# Mutating a nanobody against human Protogenin

The target was a fibronectin type-III domain of human Protogenin.

Target sequence: APYNVHAETMSSSAILLAWERPLYNSDKVIAYSVHYMKAEGLNNEEYQVVIGNDTTHYIIDDLEPASNYTFYIVAYMPMGASQMSDHVTQNTLED

Starting nanobody, numbered sequentially along the chain: QVQLQESGGGLVQPGGSLRLSCAASGFTFSKYYMYWVRQAPEKGLEWVSTISRRGGYTYYKDSVKGRFTVSRDNAKNTLYLQMNSLKPEDAAQYYCARPSPGFDSNGFAGYRGQGTQVTVSS

This is the structural model for those sequences.
């Protein structure tokens, strides 16, 4: 699994995520998938963004202001998807 | 049913340009990040580009950055890839994709269409 996942609030609508490649088979990663949802409330929809293997950071935008979000990362490899990273929670600023 | 249909591929010479289109139906297009992947003969799928839900943020594989432009028209449920300065290594079957729910060992591409072939003659 990707590890060392960190989040930094960029604005009222954007959060930067950064992580490290999996310890094993890191050269086999073909893409990362960022998963996120609001951390609070009922029946929150989970969203997914697929990005390439040549970065370990990504800015999630179009987020609601003054909101908490939970994130995790998955690495996709030819042999299959990795386990989820640890979850990280981070909030957006007020607008 | 999620449906994606790619078009716009063809044969070009090195340095040429193509604009790919992807018509989407069966889901709320504007609620999803969309992406392009490609597959050359005897190679696995390779991510090319991703675009945010409203098109405000675009991301590219390093080797295509500055040459390819991803865009979307949410009113027309259409995803685009403008490919300029094409090189022989860009030749591949190109697919547009929407992320699939959950994890899946083949889920890198998510939901995708039949693809459209891009050929670059040298």

All structures and outcomes described here were predicted by computer, and none was measured in the laboratory.

## The CDR1 and CDR3 loops

We began with Y33L in CDR1. The tyrosine lay against target V49 and Y58 and hydrogen-bonded to target D61, including its backbone. The mutant was a far poorer predicted binder and could not be placed reliably on the target. Leucine offers neither a ring nor a hydroxyl, so the loss of polar bonding may have mattered.

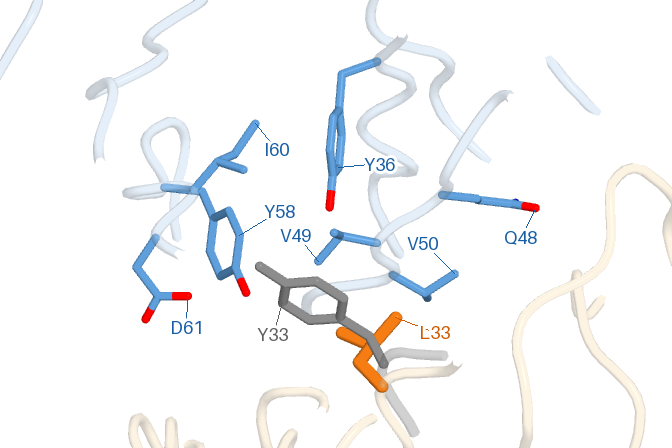
Y33L near target V49, Y58 and D61, with the old side chain gray, the new one orange and target residues blue. Each close-up shows one of several predicted models, with close polar atoms joined by dashes; only those that persist from model to model count as bonds in the text.

Next came S105F in CDR3, where the serine only grazed target M77 and G80. Predicted affinity hardly moved. The phenylalanine merely brushed target Y76 and A81, probably burying too little of its ring to matter.

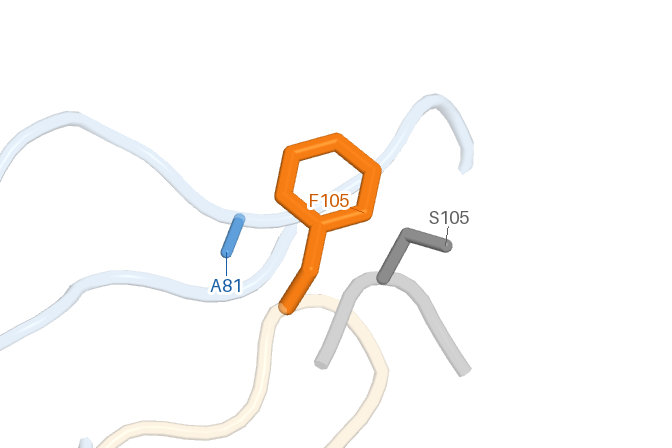
S105F beside target A81, with the old binder laid onto the new pose.

P99H replaced a CDR3 proline that rested on target Q48 and V50. The modelled interface deteriorated sharply, leaving no dependable pose. Proline is compact and restrains the backbone, so histidine may have crowded this target strand or changed the loop's shape.

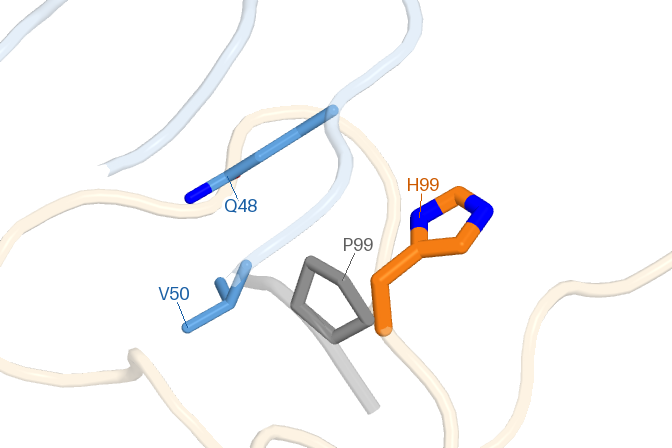
P99H beside target Q48 and V50.

## CDR2 and its neighbouring loops

The following step combined R54T, P99H and F108Y. In CDR2, R54 formed a salt bridge with target D62. In CDR3, P99 met target Q48 and V50, while F108 covered target I30, A31, V50 and Y76. This design ranked far worse than the running best, still the starting sequence, and gave no trustworthy complex. P99H had done as much alone, so we learned little about its companions.

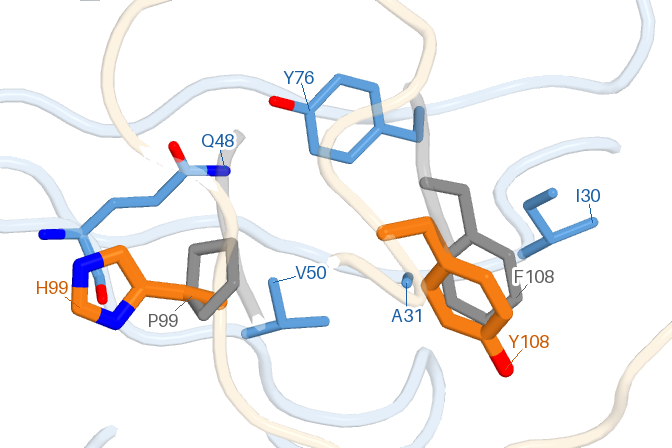
F108Y and P99H among target I30, A31, Q48, V50 and Y76.

Then T50I in CDR2 was joined by P99R and F103L in CDR3. The threonine hydrogen-bonded to the backbone of target V50, the proline sat on target Q48 and V50, and the phenylalanine touched target H35, V74 and A81. Predicted affinity was much lower, and the binder's placement became uncertain. Losing the proline again was a plausible cause, although the mutations could not be separated.

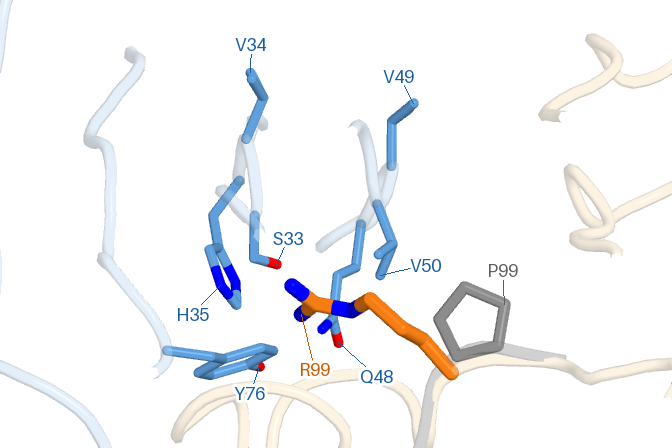
P99R near target H35, Q48 and V50, with the variant laid onto the earlier design's pose.

Another step brought Y32H, R53E and R54H together. Y32 in CDR1 skimmed target E45, while both CDR2 arginines engaged target D62, with R53 bonding to its backbone. The result was a far poorer predicted binder with no reliable docking arrangement. Putting glutamate beside the target's acidic D61 and D62 while removing positive charge may have caused repulsion, but no single mutation could be blamed.

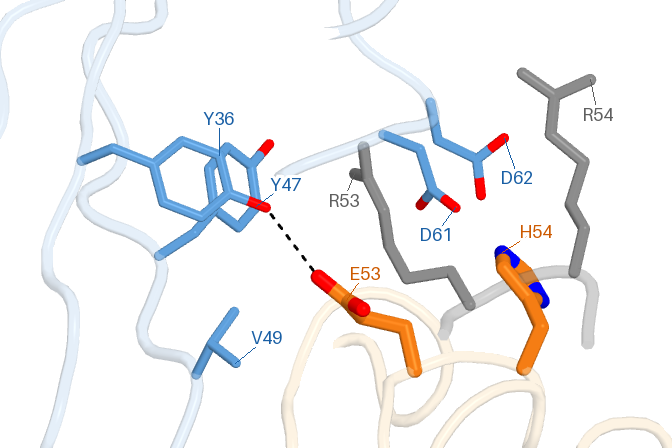
R53E and R54H near target Y36, D61 and D62.

## Along CDR3 and CDR2

N106D changed a CDR3 asparagine that had no lasting contact with the target. The design ranked about level with the running best. Aspartate found no steady partner either, which probably explains why the added charge was tolerated.

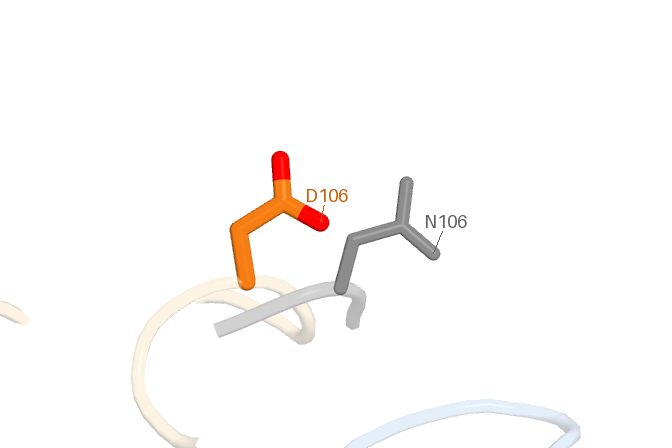
N106D, with no target residue close enough to be drawn.

In CDR2, Y57I replaced a tyrosine that leaned on target D61. The modelled interface was about as good as before. Isoleucine kept that contact and also reached target I59, suggesting that an aromatic ring was dispensable here.

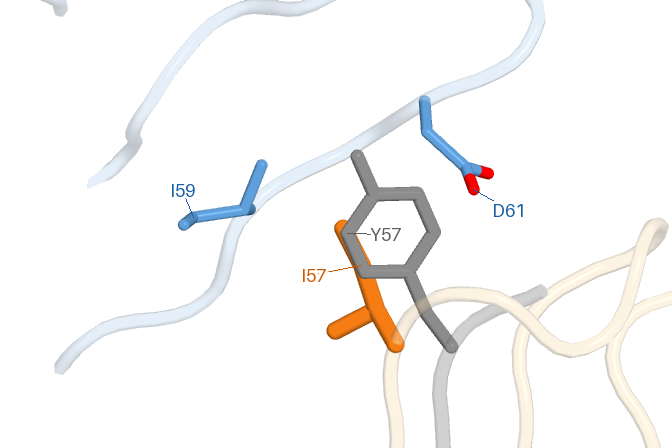
Y57I beside target I59 and D61.

F108W enlarged the CDR3 ring lying on target I30, A31, V50 and Y76. Predicted affinity was higher, and this became the running best. Tryptophan retained these contacts except, in this model, V50, and the backbone of binder G102 gained a hydrogen bond to target Y76. The broader ring may have fitted this largely hydrophobic patch better and helped position the loop.

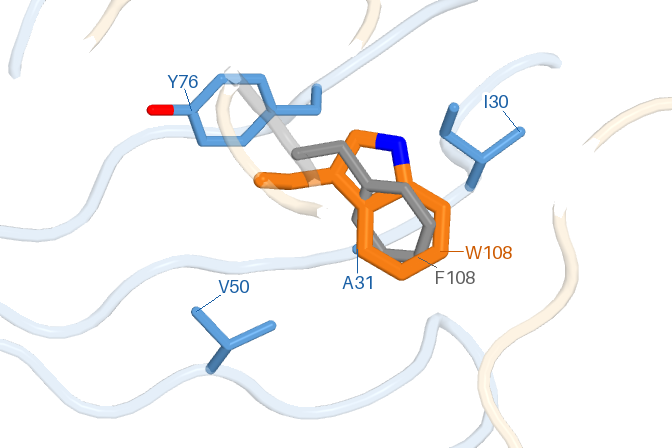
F108W against target I30, A31, V50 and Y76.

With W108 carried forward, the next mutation was Y59W in CDR2. The tyrosine lay against target Y58 and hydrogen-bonded to the backbone of target I59. This variant ranked worse. Tryptophan preserved the packing but lost the bond, which apparently outweighed new contacts from binder S105 to target P78 and from binder W108 to target V50.

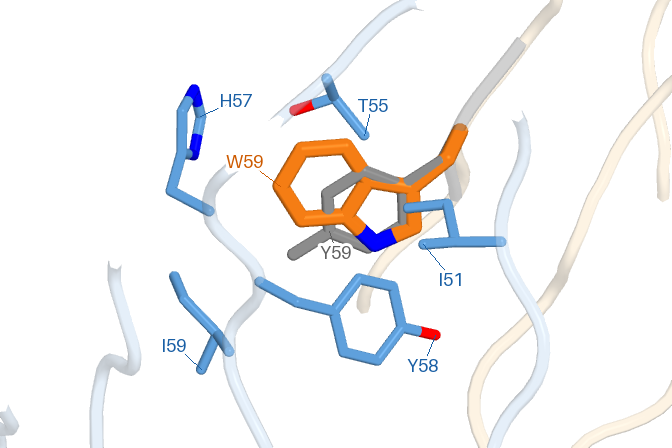
Y59W near target I51, Y58 and I59.

G56I added a side chain at a CDR2 position that had no consistent target contact. Predicted affinity stayed much the same, so the mutation was set aside. The isoleucine only just reached target D61, presumably too lightly to contribute.

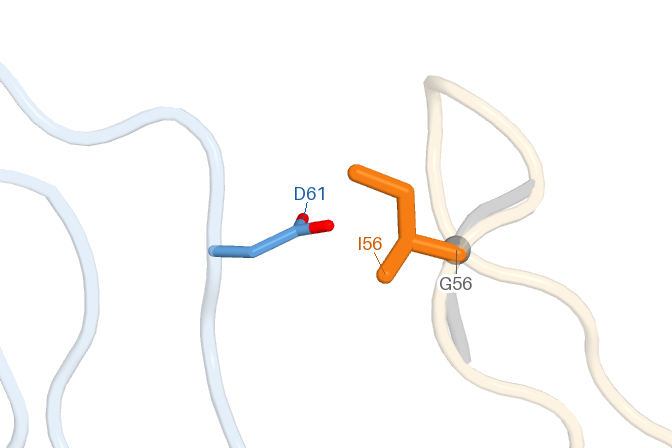
G56I beside target D61.

## Around target Y36 and Y76

We then saw Y33E, G56I and D104P in combination. Binder Y33 touched target V49 and Y58 and bonded to target D61, binder G56 had no steady partner, and D104 in CDR3 grazed target Y76 and A81. The modelled interface improved, and all three mutations entered the running best.

Binder E33 now hydrogen-bonded to target Y36 and lay against it and target V49. The new isoleucine and proline only brushed target D61 and A81, respectively. Binder R53 traded its hydrogen bond and salt bridge with target D62 for a hydrogen bond to target Y36. In CDR3, the S100 backbone gained a bond to target Q48, while G102 lost its bond to target Y76. The polar network around target Y36 may have helped, as may a loop stiffened by proline. G56I alone had changed little, but the gain could not be assigned to any one mutation.

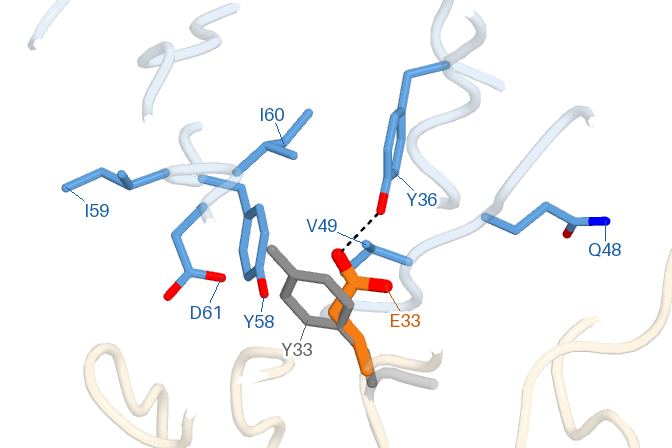
Y33E among target Y36, V49, Y58 and D61.

W108Y altered the CDR3 tryptophan, which by now covered target I30, A31, V50 and Y76. The mutant was a poorer predicted binder, so tryptophan stayed. Tyrosine lost the contact with target Y76, and hydrogen bonds from binder G102 to target Q48 and from binder S105 to target Y76 also disappeared. As with phenylalanine, the smaller ring seemed to support the loop less well.

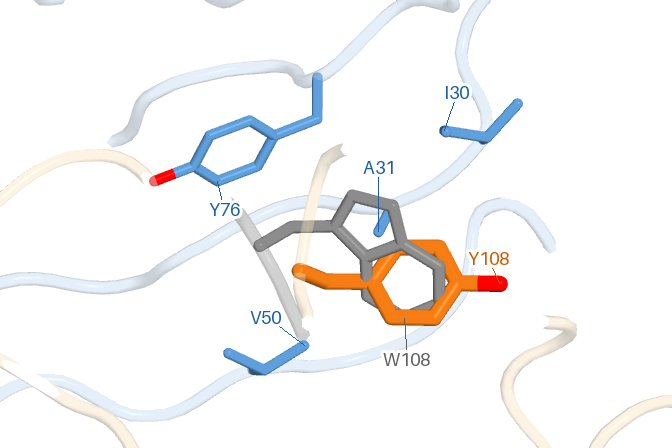
W108Y near target I30, A31, V50 and Y76.

## CDR2 and the target stretch from Y58 to D62

R53K exchanged an arginine that hydrogen-bonded to target Y36 and rested against it and target D62. Predicted affinity rose, making this the running best. Lysine kept the bond to target Y36 and added packing and backbone-mediated hydrogen bonds with target D61. The backbone of binder R54 also bonded to that aspartate, and binder Y32 met target Y47, although binder F103 left target H35. The slimmer side chain probably fitted the acidic loop better while preserving the positive charge.

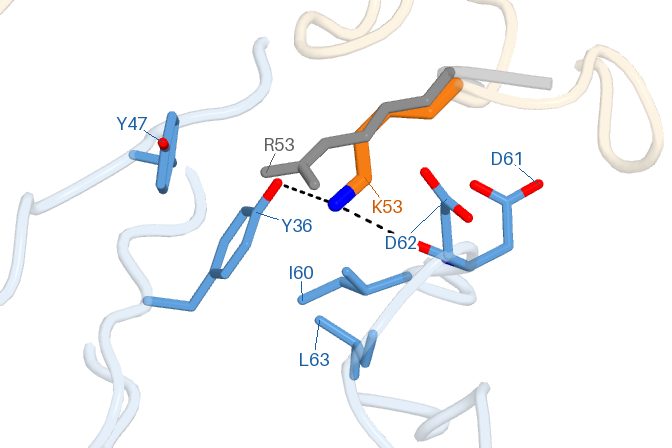
R53K among target Y36, Y47, D61 and D62.

Next door, R54N replaced an arginine that lay along target D61 and D62 and bonded to D61 through its own backbone. The ranking was essentially unchanged, and arginine was retained. Asparagine kept the backbone bond and added a side-chain bond to target D61, perhaps offsetting the lost contact with target D62.

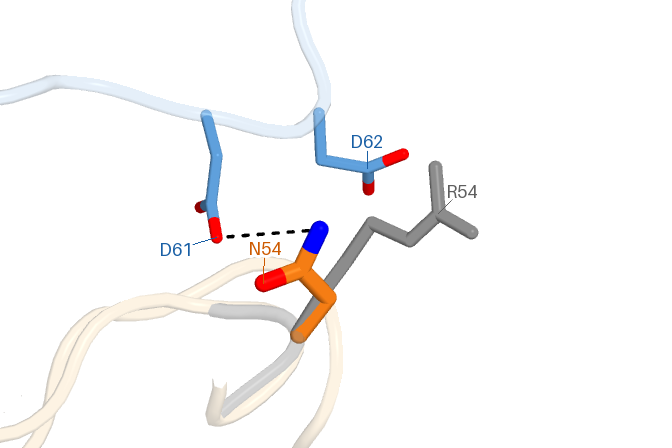
R54N beside target D61 and D62.

Y59T shortened the tyrosine that now touched target I51, T55 and Y58 and bonded to the backbone of target I59. The modelled interface deteriorated. Threonine lost that bond and the T55 contact, although binder T50 gained contacts with target I51 and Y58, and the backbone of binder S52 bonded to target Y58. Both a larger and a smaller replacement had now lost the bond to target I59, suggesting that the reach of tyrosine's hydroxyl mattered.

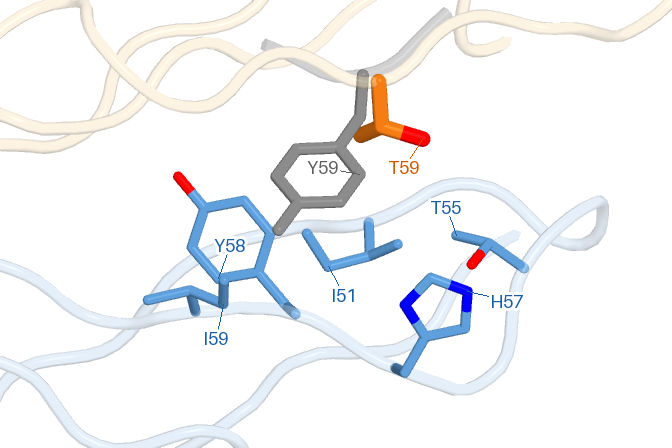
Y59T near target I51, T55, Y58 and I59.

## The interface as a whole

The best design carried Y33E, R53K, G56I, D104P and F108W. It ranked far better than the start, and its interface was predicted with moderate confidence.

Final sequence: QVQLQESGGGLVQPGGSLRLSCAASGFTFSKYEMYWVRQAPEKGLEWVSTISKRGIYTYYKDSVKGRFTVSRDNAKNTLYLQMNSLKPEDAAQYYCARPSPGFPSNGWAGYRGQGTQVTVSS

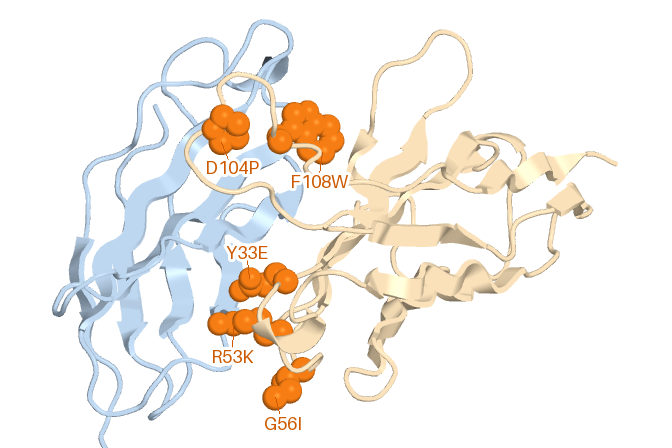
The final complex, with the target pale blue, the binder pale orange and the mutated side chains shown as orange spheres.

So what did this target want? In CDR3, the predictions favored tryptophan at 108, spanning target I30, A31, V50 and Y76, and proline at 99 beside target Q48. In CDR2, they favored lysine at 53, between target Y36 and the acidic loop, and tyrosine at 59, reaching the backbone of target I59. Glutamate at binder 33, bonded to target Y36, was supported only as part of a combination. Binder Y35 and W47 also covered the target strand from V50 to G52, but were never varied.

Binder positions 54, 56, 57, 105 and 106 each tolerated a single mutation with little predicted effect. The predictions argued against leucine at 33, replacing P99 or Y59, shrinking the ring at 108 and, less certainly, reversing the charge that faces target D61 and D62.